The target is a tetratricopeptide repeat protein from Flavobacteriaceae, possibly a single domain of it.

Target sequence: MRGFFSNLFRRKIIMAMETVNKRNQGSQSITKHMDEEESLEWCASNAMTSGEFEEAVQRYLELAIKYPWNKGFYLSQVGAGYYYLTEFDKAIAYYLEAKQVGMHAAKMDDNVWEACETQYNNTQNKTDIKKYLEHFPEGSHAQKAQKLLNG

Starting minibinder sequence: MDEIEELRKEKEKLLQKGLDISEEEKKNGPSSASSEEIVEILRAILAINYKLMEAIFKAIAALKK

Co-folded model of the target and the binder:
Amino acid sequence: MRGFFSNLFRRKIIMAMETVNKRNQGSQSITKHMDEEESLEWCASNAMTSGEFEEAVQRYLELAIKYPWNKGFYLSQVGAGYYYLTEFDKAIAYYLEAKQVGMHAAKMDDNVWEACETQYNNTQNKTDIKKYLEHFPEGSHAQKAQKLLNG
Amino acid sequence: MDEIEELRKEKEKLLQKGLDISEEEKKNGPSSASSEEIVEILRAILAINYKLMEAIFKAIAALKK
Repeated sequence: MRGFFSNLFRRKIIMAMETVNKRNQGSQSITKHMDEEESLEWCASNAMTSGEFEEAVQRYLELAIKYPWNKGFYLSQVGAGYYYLTEFDKAIAYYLEAKQVGMHAAKMDDNVWEACETQYNNTQNKTDIKKYLEHFPEGSHAQKAQKLLNG
Repeated sequence: MDEIEELRKEKEKLLQKGLDISEEEKKNGPSSASSEEIVEILRAILAINYKLMEAIFKAIAALKK
């Protein structure tokens, strides 16, 4: 299995995040002007864009629990955090849970595909491609998935 | 990549503006005007964060092809 592609993938993400968000300075002192949901969301989104993916996951999970009217969106962000952590099975599970509670199905289709394809590129295990088809048999990437299974 | 760089620059400008106002509040005390402007800045930064997330996701997806 090639860890090279996974390491390059992570490095690209980290470099993109770090070159812009070197500092989340003063965030605690200025977020006190926001309501509780907005403040937590601001901190979560800053964690995500600064490459602090474990923190981002933690904060978006808290948001999903405390603010169920936005649960689908926050769960999709938990999935993205796990995607950037290269924990693709967890990413897929949260994307699917987000879809189940009303998050845009087309967006979750794309997100699940990205996780499955990346996992497949790392493992060369066709079960990662089959996983996409299990959940999106007529999804936007189903034709490509079938092609990869048959090659 | 131009979109990501433009968003990064805008975010940095807004964050610095919010920090400058916060420093003024330490000297002169907060006002309703300074509090409202900080909230607007933080909301603008939040919106930029989600635009950055979308742009980065697309860029990473493009790397695979």

Every structure and every effect on binding described here comes from computer prediction rather than measurement.

Trial 1 makes the mutations I38N and R43H in the binder's second helix, and predicted affinity falls sharply. Ile38 rests against the target's His33, which the polar asparagine hardly reaches. Arg43 forms a salt bridge with the target's Glu38, and histidine keeps only a hydrogen bond. The binder also shifts and loses contacts with the target's Trp42. Either mutation could be responsible, and neither is kept.

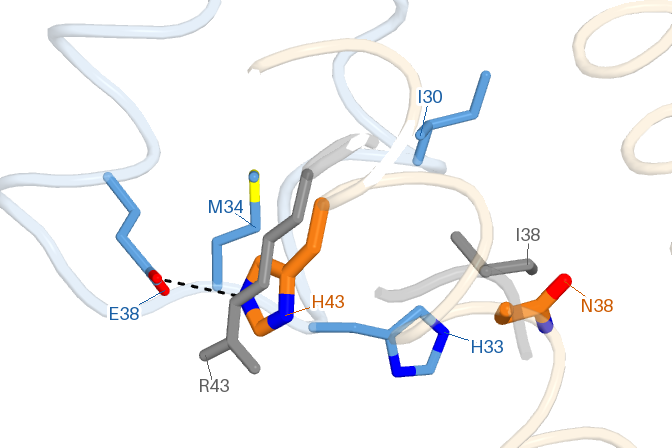
R43H and I38N with target Ile30, His33, Met34 and Glu38, showing old side chains in gray, new ones in orange and target residues in blue. Only one of the repeated predictions is pictured each time, with dashes for its possible hydrogen bonds; the text counts only contacts that most of the models share.

Trial 2, Y50M in the second helix, underperforms the starting design in silico. The binder's Tyr50 lies against the target's Glu41, Ser45 and Phe73 and hydrogen-bonds to Glu41 and Tyr60. Methionine still touches Glu41 and Phe73 but makes neither bond, which suggests that this site values the tyrosine hydroxyl as well as nonpolar bulk.

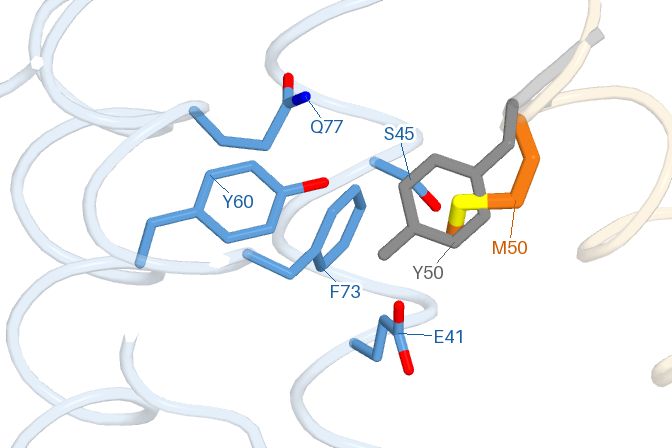
Y50M with target Glu41, Ser45, Tyr60, Phe73 and Gln77.

In trial 3, I60W is predicted to be tolerated, with no real gain. Near the end of the second helix, Ile60 contacts the target's Phe9, Ile13 and Tyr84. Tryptophan keeps Tyr84 and exchanges the others for Arg10 and Tyr83. There seems to be room for a large ring, but trading one patch for another brings no advantage, so isoleucine stays.

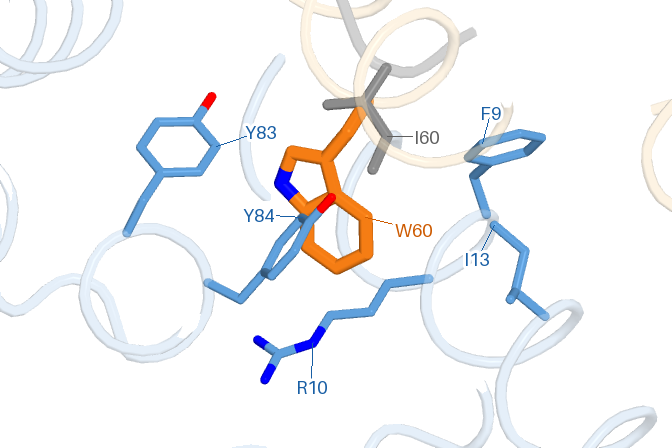
I60W with target Phe9, Arg10, Ile13, Tyr83 and Tyr84.

Trial 4 pairs R43L with A61V, and the design ranks about level with the start. Leucine gives up the salt bridge to the target's Glu38 and instead packs against that residue and Met34. Valine sits more fully against the target's Glu114 than alanine does. The salt bridge is evidently dispensable here, perhaps because new packing compensates. The pair is not carried forward.

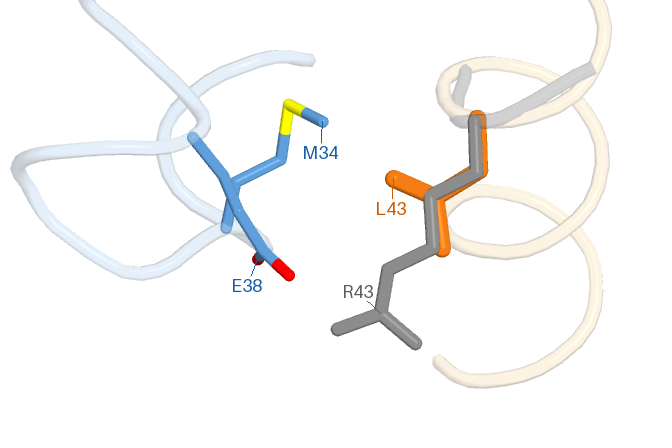
R43L with target Met34 and Glu38.

With E12M and R43G, trial 5 is far less likely to bind, by the model. In the first helix, Glu12 only grazes the target's Val20, while methionine reaches Arg23. Glycine at binder position 43 loses the salt bridge and, unlike leucine, offers nothing in exchange. Glycine also tends to destabilize helices, making it the likelier culprit, although the two mutations are not tested apart.

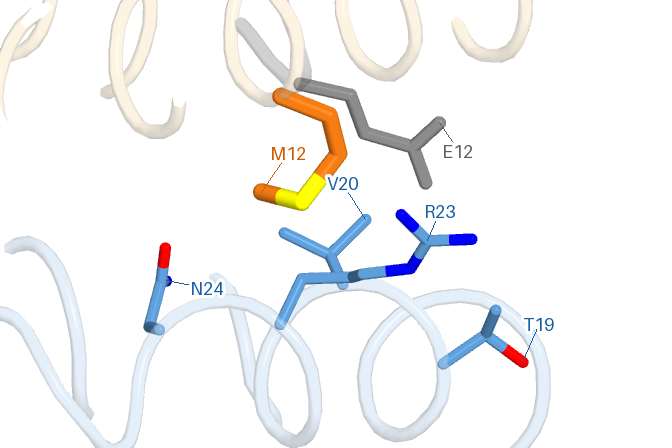
E12M with target Thr19, Val20, Arg23 and Asn24.

Trial 6 introduces N49Q, and predicted affinity falls. From the middle of the second helix, Asn49 hydrogen-bonds to the target's Ser45, Asn46 and Thr49. Glutamine retains these partners, but bonds to the backbone of Ser45 and stops packing against Thr49. Its extra methylene may place the amide less comfortably, though such similar contacts explain the loss only in part.

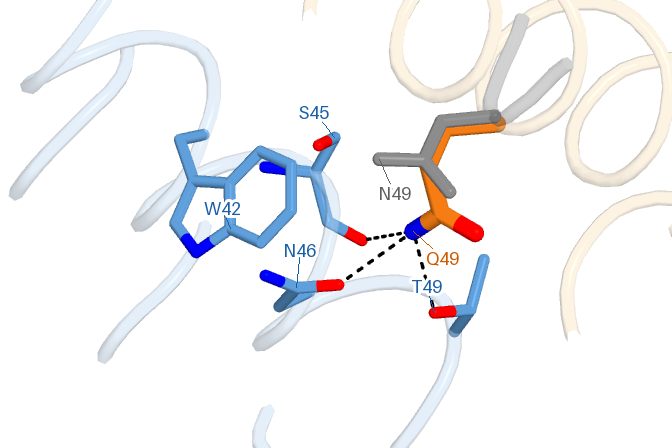
N49Q with target Trp42, Ser45, Asn46 and Thr49.

Trial 7 combines E25P and Y50N and ranks far lower than the start. Proline removes the hydrogen bond from the binder's Glu25 to the target's His33 and probably strains the first helix. Asparagine is too short to fill the place of Tyr50, only brushing the target's Glu41 and Phe73 and making no bond to Tyr60. This agrees with Y50M, but the proline may share the blame.

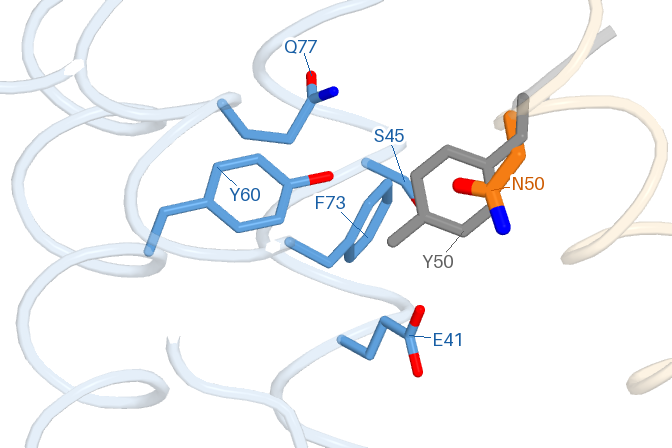
Y50N with target Glu41, Ser45, Tyr60, Phe73 and Gln77.

In trial 8, R8I and N49K together leave predicted affinity about unchanged. In the first helix, Arg8 touches the target's Val20, and isoleucine extends that contact to Thr19 and Arg23. Lysine at binder position 49 keeps a hydrogen bond only to the target's Asn46, while lying along Trp42, Ser45 and Thr49. Added packing may offset the lost bonds, so a longer residue at 49 is not always costly. The starting design remains the best so far.

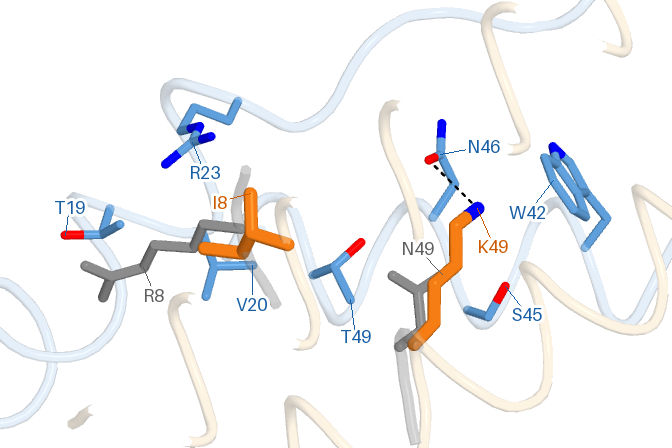
N49K and R8I with target Thr19, Val20, Arg23, Trp42, Ser45, Asn46 and Thr49.

Trial 9, I45F in the second helix, is predicted to be damaging. Both side chains pack against the target's Trp42, but with phenylalanine present the binder's Leu46 loses its contact with that tryptophan, and Leu42 loses a backbone hydrogen bond to it. The larger ring seems to disturb its neighbors' fit.

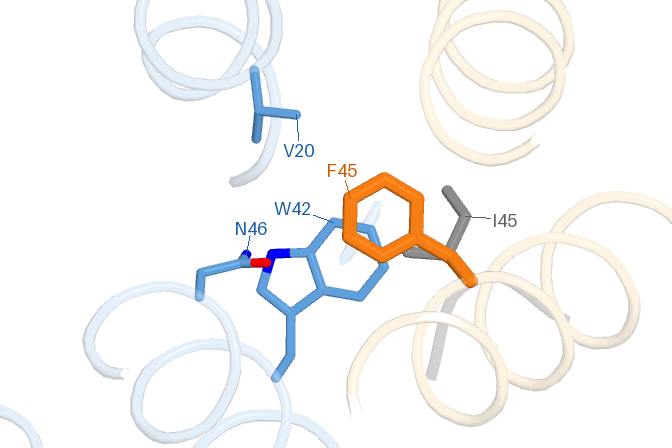
I45F with target Val20, Trp42 and Asn46.

Trial 10 makes S22Y, which outperforms the starting design in silico. Ser22, in the first helix, scarcely reaches Ser29 and Ile30 in a target loop. Tyrosine lies against both and against His33, with no contacts lost elsewhere. Its broad ring probably covers loop surface that serine leaves exposed. This becomes the best design so far.

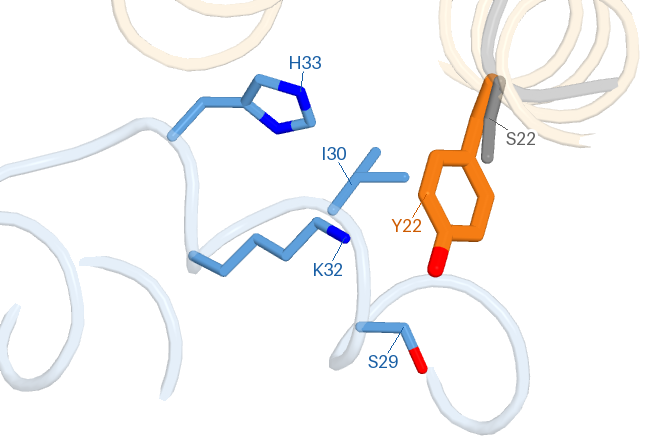
S22Y with target Ser29, Ile30, Lys32 and His33.

Trial 11 adds P30E, and the design ranks lower. Pro30, in the loop between the binder's helices, has no lasting contact with the target. Glutamate packs against and hydrogen-bonds to the target's His33, but the binder's Tyr22 loses its contact there. That exchange, or a more flexible loop without proline, may cost more than the new bond returns.

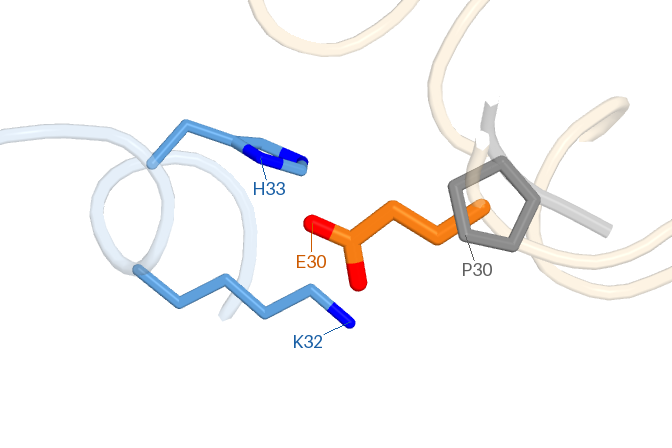
P30E with target Lys32 and His33.

In trial 12, S35Q and A59V lower predicted affinity. Both lie in the second helix. Glutamine, like serine, only skims the target's His33, and binder position 59 stays clear of the target with either residue. The binder's Tyr22 again loses His33, but the contacts offer no clear explanation. Both mutations are dropped.

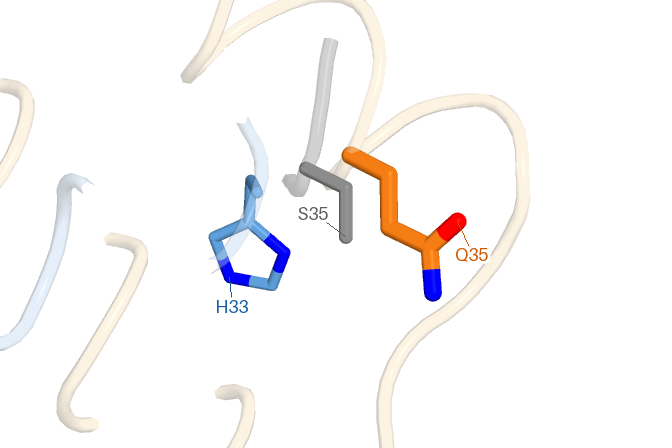
S35Q with target His33.

Trial 13 brings G18A and S35A, a pair predicted to be advantageous. Ala18 lightly touches the target's Ile30, where glycine has no steady contact, and Ala35 settles against His33. The binder's Leu19 gains Ile30 and its Glu25 forms a salt bridge with the target's Lys32, although its Tyr22 and Ile38 ease away from His33. Alanine favors helices more than glycine or serine does, so stability and fit may both contribute. The credit belongs to the pair, which joins S22Y in the best design so far.

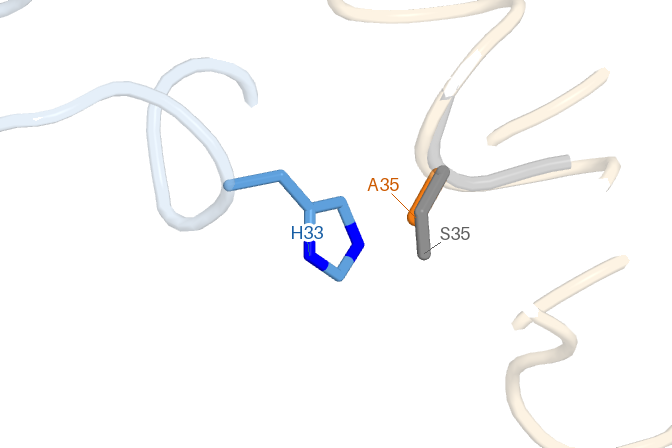
S35A with target His33.

Trial 14, L42W, underperforms the best design so far by a wide margin in silico. The binder's Leu42, in the second helix, nestles among the target's Ile30, Thr31, Met34 and Trp42. Tryptophan only grazes the target's Val20, Asn21 and Trp42, and the binder moves, pulling its Leu19 and Tyr22 off Ile30. The pocket appears too small for the double ring.

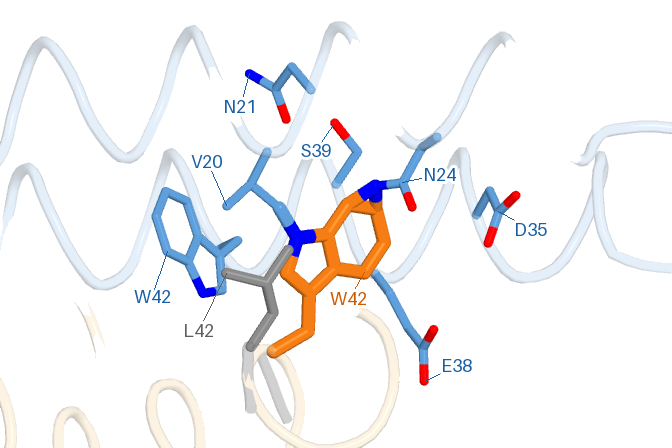
L42W, with the old binder laid onto the new pose, and target Val20, Asn21, Asn24, Asp35, Glu38, Ser39 and Trp42.

Trial 15 makes P30E in the alanine-containing design, and it ranks about the same. Where proline has no steady contact, glutamate touches the target's His33 and forms a salt bridge with Lys32, while the binder's Glu25 loses its own bridge to that lysine. One acid apparently just replaces another. As in trial 11, the new contacts displace an existing one, and proline stays.

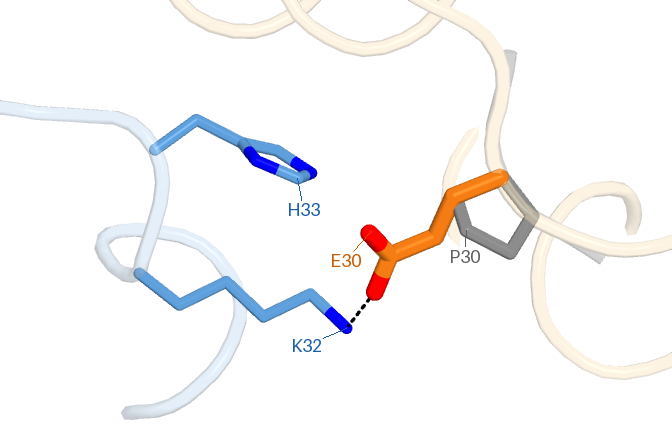
P30E with target Lys32 and His33.

With E25L and A35M in trial 16, predicted affinity drops steeply. Leucine forfeits Glu25's salt bridge to the target's Lys32 and its hydrogen bond to His33. Methionine, though larger than alanine, makes less contact with His33, and the binder's Leu19 and Tyr22 lose some of their hold on the target loop. This stretch seems to prefer an acid at binder position 25 and a small residue at 35, but the effects cannot be separated.

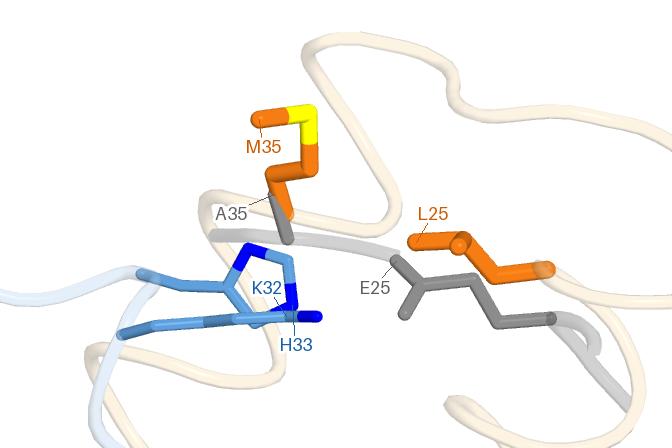
A35M and E25L with target Lys32 and His33.

Trial 17 combines I38L and L63S and is more likely to bind, by the model. Ile38 now barely meets the target's Ile30 and His33, whereas leucine, branching farther from the backbone, packs against His33. Binder position 63 has no steady target contact before or after. Meanwhile the binder's Arg8 comes to rest on the target's Lys12 and Ile13, despite sharing the lysine's charge. Leucine's fit is a plausible but unisolated cause, and both mutations enter the best design so far.

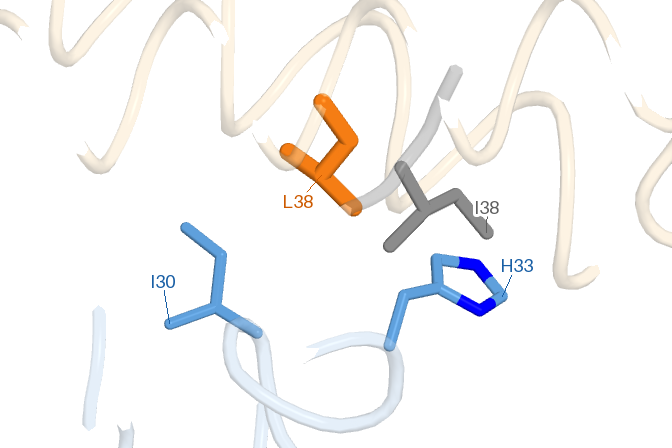
I38L with target Ile30 and His33.

Trial 18, R8Q with L42K, is predicted to be severely damaging. Glutamine exchanges Arg8's contacts with the target's Phe9, Lys12 and Ile13 for one with Arg10. Lysine keeps the target's Met34 and Trp42 and hydrogen-bonds to Asn21, but leaves Ile30 and Thr31, and the binder shifts. Placing a charge in this largely nonpolar pocket is the likelier problem, given the site's sensitivity to L42W, though R8Q may contribute.

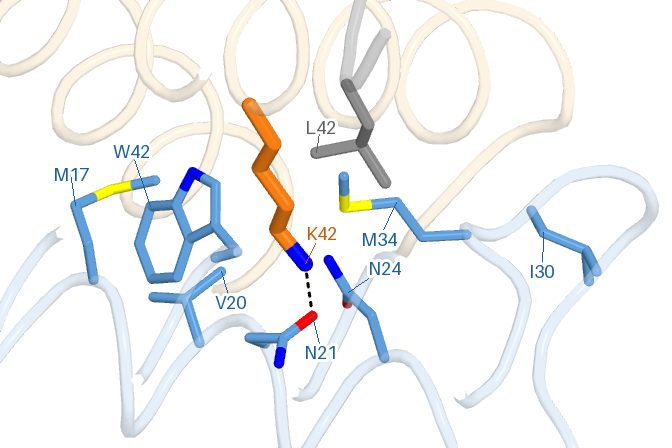
L42K with target Met17, Val20, Asn21, Asn24, Ile30, Met34 and Trp42.

The best design overall comes from trial 17 and carries G18A, S22Y, S35A, I38L and L63S. It ranks far higher than the start, and its interface is predicted with confidence.

Final sequence: MDEIEELRKEKEKLLQKALDIYEEEKKNGPSSASAEELVEILRAILAINYKLMEAIFKAIAASKK

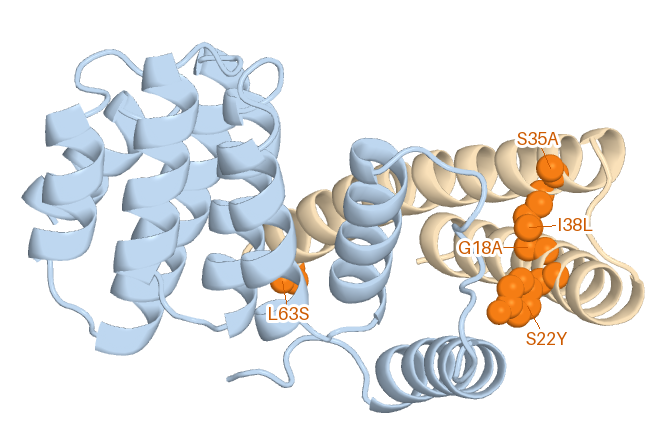
The whole final complex, with the target in pale blue, the binder in pale orange and side chains that differ from the start as orange spheres.

The predictions favor a binder whose second helix keeps its close fit to the target. That means leucine at binder position 42 in the pocket of Ile30, Thr31, Met34 and Trp42, with the aliphatic Ile45 and Leu46 alongside. Tyrosine at 50 supplies both a ring for the target's Phe73 and hydrogen bonds to Glu41 and Tyr60, while asparagine at 49 suits the polar Ser45, Asn46 and Thr49. Farther along, the binder's Met53, Glu54, Phe57 and Lys64 add packing and salt bridges, though no trial tests them. Positions 43 and 60 appear more forgiving, accepting leucine (alongside A61V) and tryptophan respectively.

The predicted gains cluster around the target loop from Gln28 to His33. Here the model favors tyrosine at binder position 22 and, on the evidence of paired mutations, alanines at 18 and 35, leucine at 38 and a retained glutamate at 25 facing Lys32 and His33. It disfavors a bulky ring at 42 or 45, glutamine at 49 and replacing Tyr50, and probably also a charge at 42, long side chains at 35, and glycine or proline within the helices. New contacts that merely displace existing ones bring no predicted benefit.